# A nanobody against an acyl-CoA thioesterase

Our target is an acyl-CoA thioesterase from Eubacteriales, possibly just one domain of it: MEVKTQKDSYTVMTELVLSSHVNGSGRLFGGQLMSWMDIAGAICAKRHANCEVVTASAHQLEFFNPALPNDIIIITAEIYNVGRTSMKVHVNVSVEEYGKDRNKTIKTCSAVFVYVAIDKDGIKHQVPKLRLEDGTVLGKSE

Our starting nanobody reads: DVQLVESGGGLVQPGGSLRLSCAASESIANILYMAWYRQGPGEQRELVAVILLLGDTNYADSVKGRFTISRDNAKNMVYLLMSNLRPEDTAVYYCNRLRKGPWGQGTQVTVSS

Backbone model:
Amino acid sequence: MEVKTQKDSYTVMTELVLSSHVNGSGRLFGGQLMSWMDIAGAICAKRHANCEVVTASAHQLEFFNPALPNDIIIITAEIYNVGRTSMKVHVNVSVEEYGKDRNKTIKTCSAVFVYVAIDKDGIKHQVPKLRLEDGTVLGKSE
Amino acid sequence: DVQLVESGGGLVQPGGSLRLSCAASESIANILYMAWYRQGPGEQRELVAVILLLGDTNYADSVKGRFTISRDNAKNMVYLLMSNLRPEDTAVYYCNRLRKGPWGQGTQVTVSS
């Protein structure tokens, strides 16, 4: 049974907010943000599973601050738990403001996305177990 | 750093039950892993149970079926319900964020006839 670490699948995406991404109030459209978050989470899950994945659900979506035109969006995806075929990915979004210190970020949004691994026939596929930094191993054989 | 304070330990007979509490100084709502550890005399601390952000749990084989970890994010509390206690469960019990941050004083559990 293959065992992977969180580092093996950790994913960072960077996006620039354009005028085409904003709603009528001049803020990043929530649907666009969710799409970027799901893409980052899916990439993370694909890296863990090394196969096709499907989005099963999203949980604990929290909005802390808006994103504005010309903001740089940093999206991180970290797998934190696995089942037999499922993967839970914590997705975090921060923004760097244009013209500001690049080390300063503002927490924008977070959620947990759940992905399920599938084979070429669409049948659920077992995923590797997950070893945490302290040595704890998560995952199910059955 | 989030400060964690353990309580609820005591002396109990074999087969008995105890509920341990871990009070956090700050919100635990977005903490991915909360865990209970224990350390017997002359032994290393060992992981007993972990509860994850959405409530999934993982247990050491020695306590599966007897111990239940839970979290109450609204109260910033983590609990360990220990049932069917055995003399080998005697230890100081600690709450921690999967070995991150400072260790508390712990709470003593003694299982003796």

Residues are numbered sequentially along each chain, not by an antibody scheme. The site lies mostly on the target's strands, around Tyr80, Asn81, Lys88, His90 and Val112. It also takes in the helical Gln6 and the stretch from Leu132 to Leu138. All the structures and binding effects we discuss come from computation, not from measurement.

## CDR1 and the target's Tyr80

We begin with Y33F, and computed binding goes down sharply. The binder's Tyr33 rests against the target's Tyr80 and Leu132, and hydrogen-bonds to Gln6 and the Tyr80 backbone. Phenylalanine keeps the ring but lacks the hydroxyl, and the variant cannot be placed reliably. That suggests the hydroxyl helps anchor the loop.

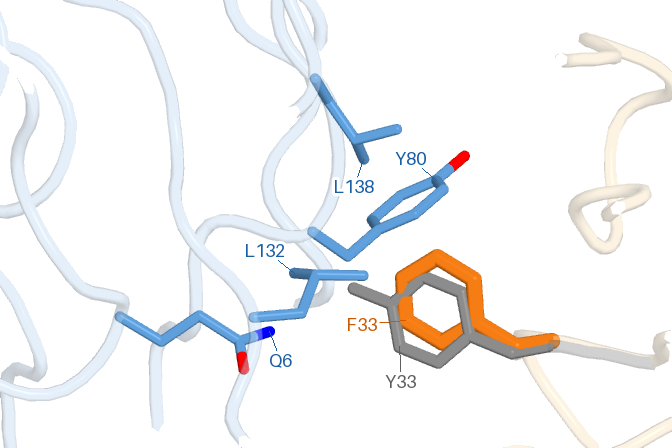
Y33F, overlaid on the earlier pose near the target's Gln6, Tyr80 and Leu132, with the old side chain gray, the new one orange and target residues blue. Here and below, any dashes link polar atoms that lie close in one sampled model; the description keeps to bonds found in a majority of the models.

Next door, L32W is predicted to be very damaging. The binder's Leu32 lies against the target's Tyr80 and His90, while with tryptophan no trustworthy pose emerges. The indole may be too large for that space.

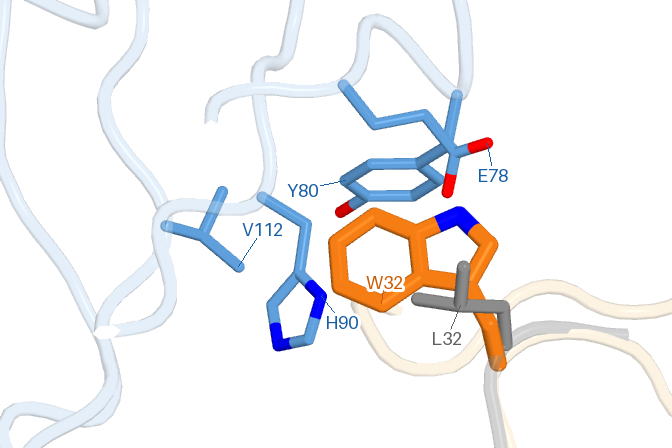
L32W, overlaid on the earlier pose beside the target's Glu78, Tyr80 and His90.

## Around the CDR loops

With G55D/R99S, the modelled interaction gets stronger. The binder's Arg99 only grazes the target's Asp134, and neither Ser99 nor position 55, before or after, holds a lasting contact. Elsewhere, the binder's Leu53 gains a backbone hydrogen bond to the target's Tyr80. The effect may be indirect, and we cannot credit either change alone. This variant becomes the current lead.

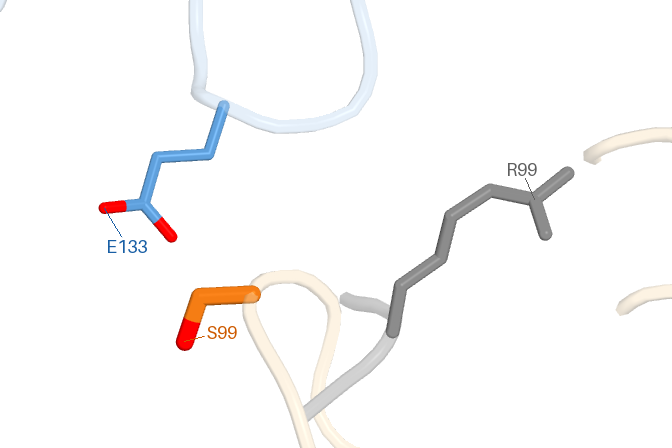
R99S near the target's Glu133, with the old binder overlaid on the new pose.

L53Y sends computed binding far below the current lead. Like the leucine, the binder's Tyr53 touches the target's Tyr80, His90 and Val112, but the backbone hydrogen bond to Tyr80 disappears. Perhaps the larger ring pushes the main chain out of position.

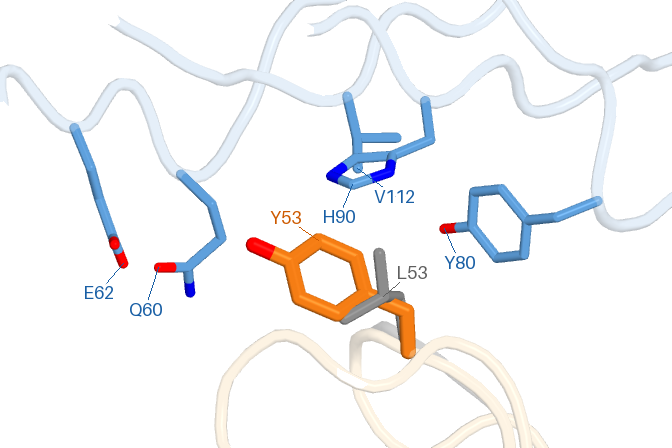
L53Y among the target's Tyr80, His90 and Val112.

Back in CDR1, Y33L is predicted to do severe damage, and its pose is uncertain. Leucine is hydrophobic, but it cannot reproduce the tyrosine's side-chain hydrogen bonding toward the target's Gln6 and Tyr80. A greasy side chain seems insufficient here.

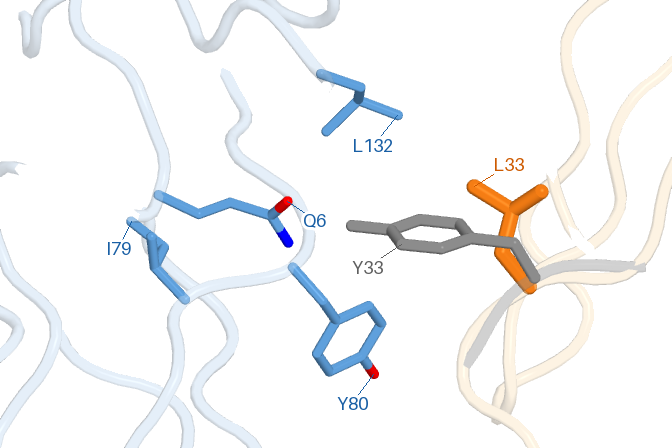
Y33L, overlaid on the earlier pose near the target's Gln6, Tyr80 and Leu132.

For Y33S/S99R, the modelled interaction is much weaker, with no dependable pose. Serine has a hydroxyl, but probably cannot reach the target's Gln6 or cover Tyr80 and Leu132 as tyrosine does. The other change restores the original arginine in place of a serine with no lasting contact. Position 33 is the likelier cause, though the pair does not isolate it.

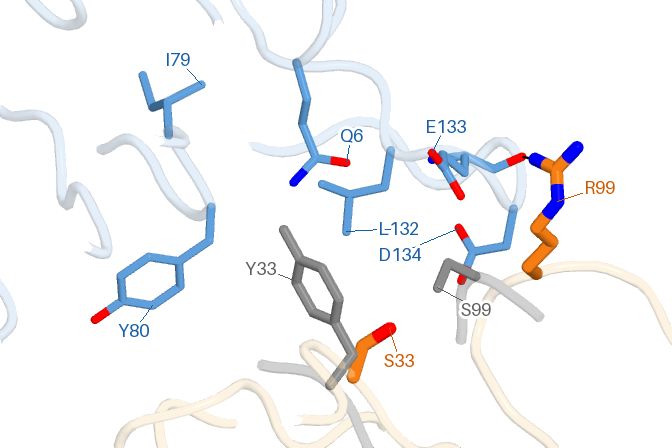
Y33S/S99R, with the target's Gln6, Tyr80, Glu133 and Asp134.

N30G is predicted to be tolerated, leaving binding about level. The binder's Asn30 only brushes the target's Glu62, Phe64, His90, Lys107 and Ser110, and glycine keeps just a faint touch on His90. The side chain apparently contributes little. With no gain, the current lead keeps its asparagine.

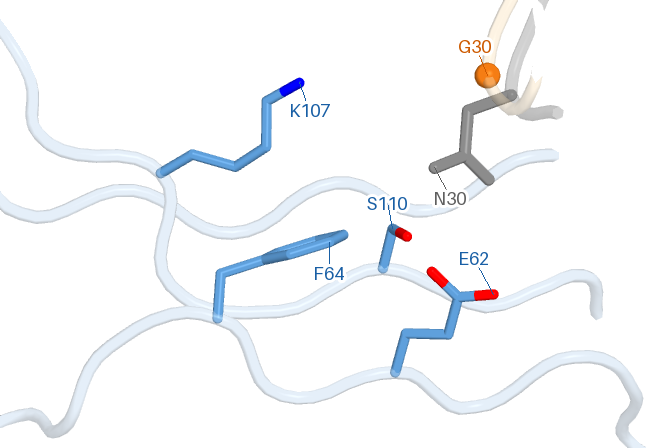
N30G near the target's Glu62, Phe64, Lys107 and Ser110.

In CDR2, L52N makes computed binding drop steeply. The binder's Leu52 sits against the target's Tyr80 and Asn81, whereas the asparagine variant has no reliable placement. The side chains are similar in size, so polarity is a plausible cause: burying an amide is costly unless it finds hydrogen-bond partners.

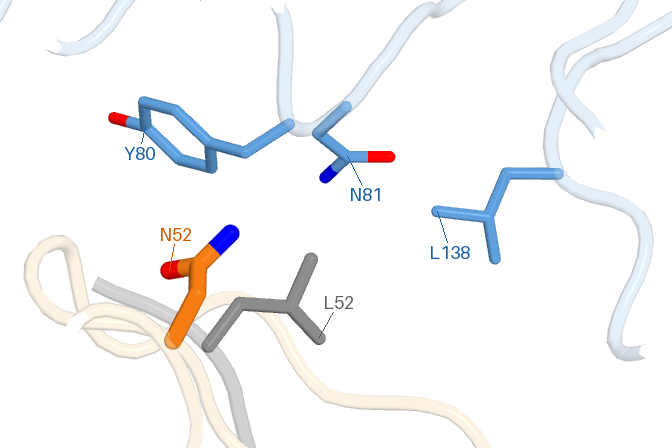
L52N beside the target's Tyr80, Asn81 and Leu138.

## The stretch from Leu132 to Leu138

K100N weakens the modelled interaction greatly. In the current lead, the binder's Lys100 forms a salt bridge with the target's Glu133, while the shorter, neutral asparagine holds no lasting contact. The binder's Leu98 also loses the target's Leu132, and Leu53 loses Val112. The charge pair may help seat the nanobody as a whole.

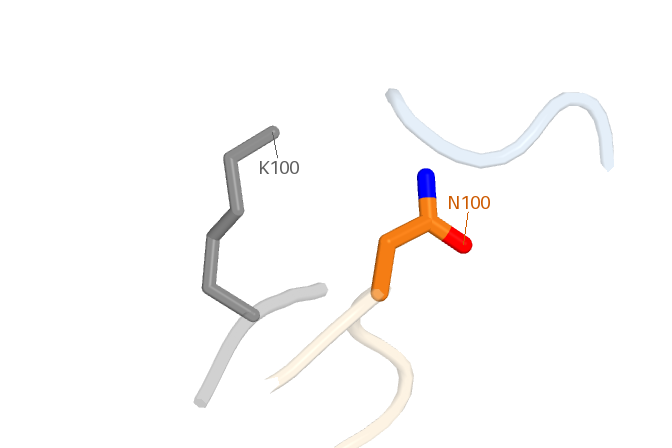
K100N, with the old binder overlaid on the new pose and no target residue close enough to draw.

Computed binding falls a long way with L98Y. The binder's Tyr98 keeps the leucine's contacts with the target's Leu132 and Asp134, and adds hydrogen bonds to Asp134 and Thr136. These contacts do not explain the loss, and they remind us that extra hydrogen bonds need not improve a prediction.

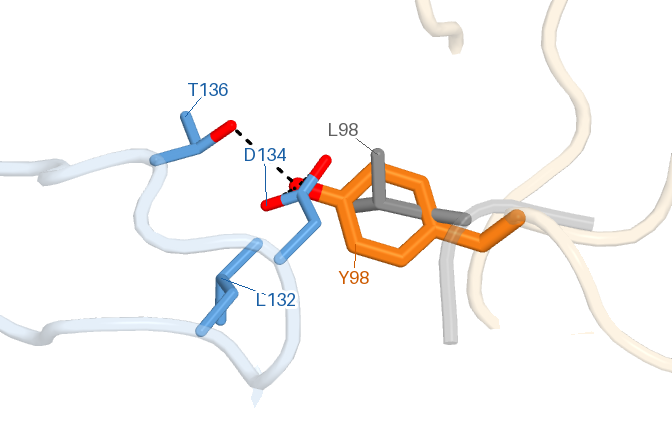
L98Y against the target's Leu132, Asp134 and Thr136.

N30L/Y33L is predicted to be highly damaging, and no convincing pose is found. The binder gives up Asn30's glancing contacts along with Tyr33's hydrogen bonds to the target's Gln6 and Tyr80. Y33L alone already shows such a loss, so all we learn about Leu30 is that it offers no rescue.

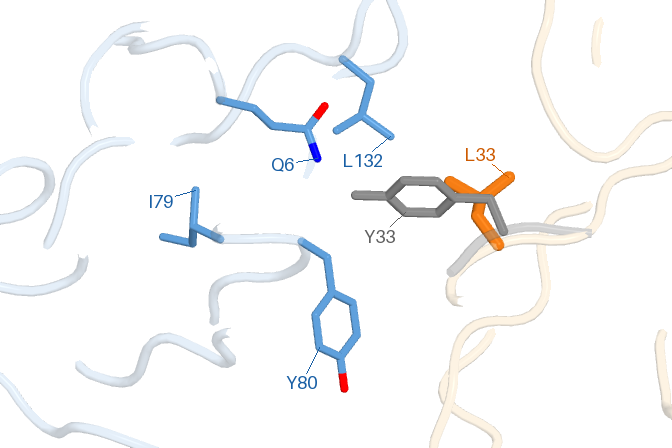
Y33L, overlaid on the earlier pose by the target's Gln6, Ile79, Tyr80 and Leu132.

With N58W, computed binding goes up. The binder's Asn58 touches only the target's Leu138, while tryptophan spans Leu138 and Thr136. Its broad ring probably buries more nonpolar surface on this flank. We carry Trp58 forward in the current lead, alongside Asp55 and Ser99.

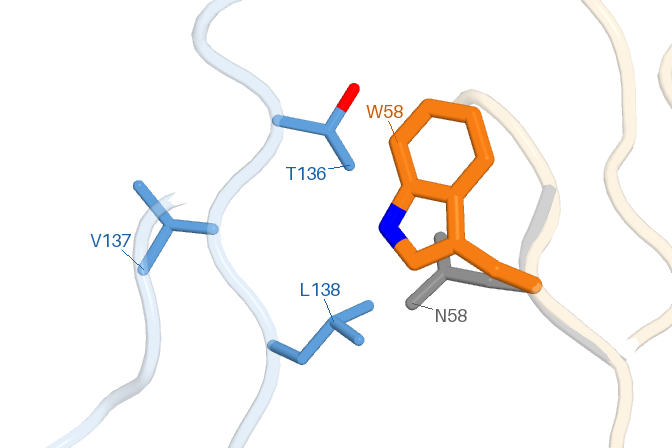
N58W beside the target's Thr136, Val137 and Leu138.

The modelled interaction becomes far weaker with Y33F/L98T, whose pose is unreliable. The binder again loses the hydroxyl at position 33, and a smaller, more polar threonine replaces the leucine that meets the target's Leu132 and Asp134. Y33F was enough for a large loss earlier, so we cannot judge Thr98 separately.

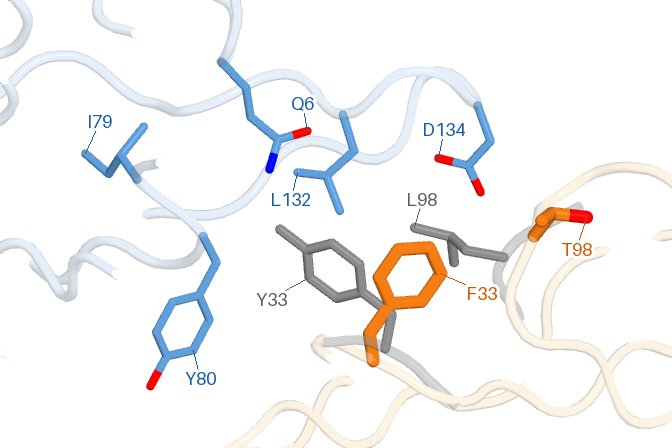
Y33F/L98T, overlaid on the earlier pose near the target's Gln6, Tyr80, Leu132 and Asp134.

## CDR2 across the target's strands

L52K/L53M is predicted to cause major damage, leaving the placement in doubt. In the current lead, the binder's Leu52 meets the target's Tyr80 and Asn81, while Leu53 meets Tyr80 and His90 and makes its backbone hydrogen bond. Burying a lysine near the target's Lys88 could be unfavorable, but the methionine may contribute too.

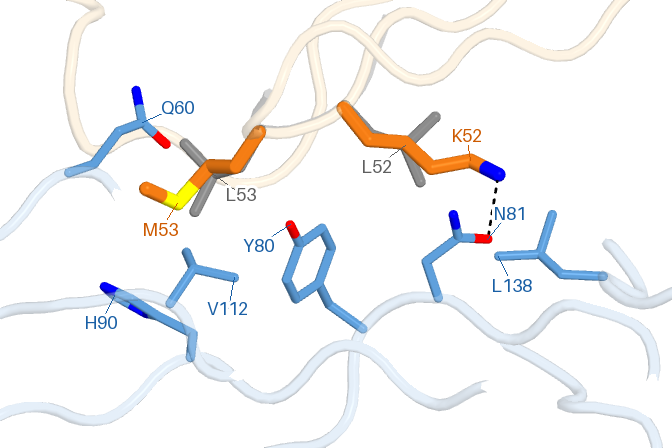
L52K/L53M among the target's Tyr80, Asn81, His90 and Val112.

Computed binding goes down with L53I/W58Y, though less steeply. The binder's Ile53 touches the target's Tyr80 and Val112, but loses His90 and the backbone hydrogen bond. Tyr58 keeps Leu138 and gains a hydrogen bond to Asn81, but gives up Thr136. Either isoleucine's branching near the main chain or the smaller ring could be responsible.

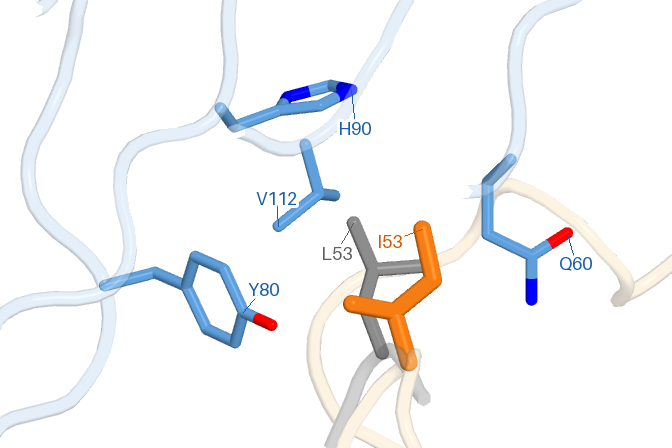
L53I among the target's Gln60, Tyr80, His90 and Val112.

L53Y, now in the presence of Trp58, again makes the modelled interaction much weaker. The tyrosine touches the target's Tyr80, His90 and Val112, and again the backbone hydrogen bond is gone. The binder's Tyr37 gains a hydrogen bond to the target's Asp134, while its Leu54 loses Lys88. The repeat supports the idea that a ring here displaces the loop.

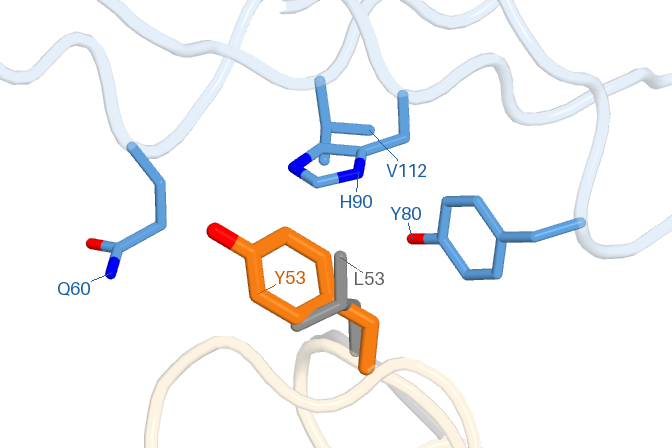
L53Y with the target's Gln60, Tyr80, His90 and Val112.

L52M is predicted to be advantageous. The binder's Met52 keeps the leucine's contacts with the target's Tyr80 and Asn81 and also reaches Leu138, while the binder's Asp56 now nestles against Lys88. Methionine stays nonpolar, unlike asparagine or lysine, and its longer, flexible chain probably fills this space better than leucine. This variant becomes the current lead.

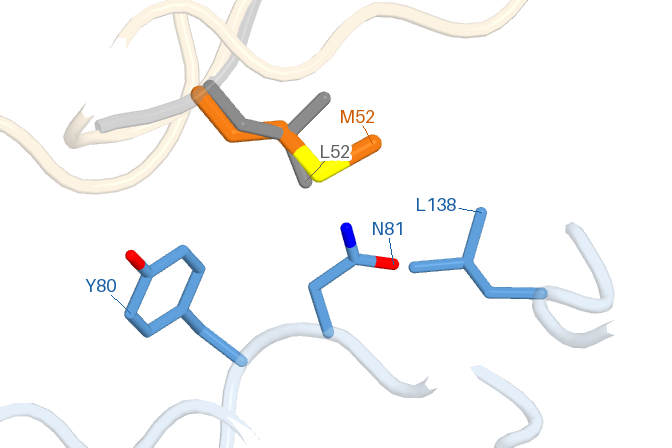
L52M against the target's Tyr80, Asn81 and Leu138.

## The whole interface

The best design overall carries L52M/G55D/N58W/R99S. Its computed binding is far above that of the start, and its interface is predicted with confidence.

Its sequence is: DVQLVESGGGLVQPGGSLRLSCAASESIANILYMAWYRQGPGEQRELVAVIMLLDDTWYADSVKGRFTISRDNAKNMVYLLMSNLRPEDTAVYYCNRLSKGPWGQGTQVTVSS

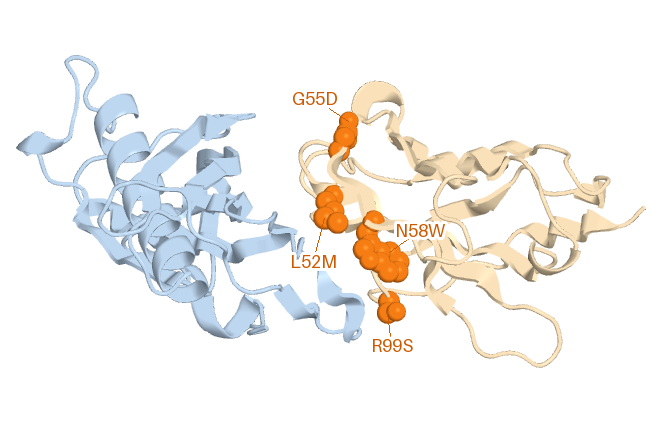
The final complex, with the target pale blue, the binder pale orange and side chains that differ from the start as orange spheres.

So what does this target want? The predictions favor a binder that surrounds the target's Tyr80 with Leu32, Tyr33, Met52 and Leu53. Position 33 appears to need both ring and hydroxyl, position 52 a flexible nonpolar chain, and position 53 a leucine that preserves the backbone hydrogen bond.

Farther out, they favor a broad aromatic at binder position 58 over the target's Thr136 and Leu138, and leucine at 98 against Leu132. They also favor keeping Lys100, although its salt bridge to the target's Glu133 is not among the final design's contacts. The binder's Leu54 covers the target's His59, Gln60, Lys88 and Val112, and its Asp56 pairs with Asn81 and Lys88, but neither is tested by a change. Asp55 and Ser99 are supported only as a pair, and position 30 tolerates glycine.

The predictions warn against replacing Tyr33, putting a polar side chain at 52, removing the charge at 100, or placing bulky rings at 32, 53 or 98.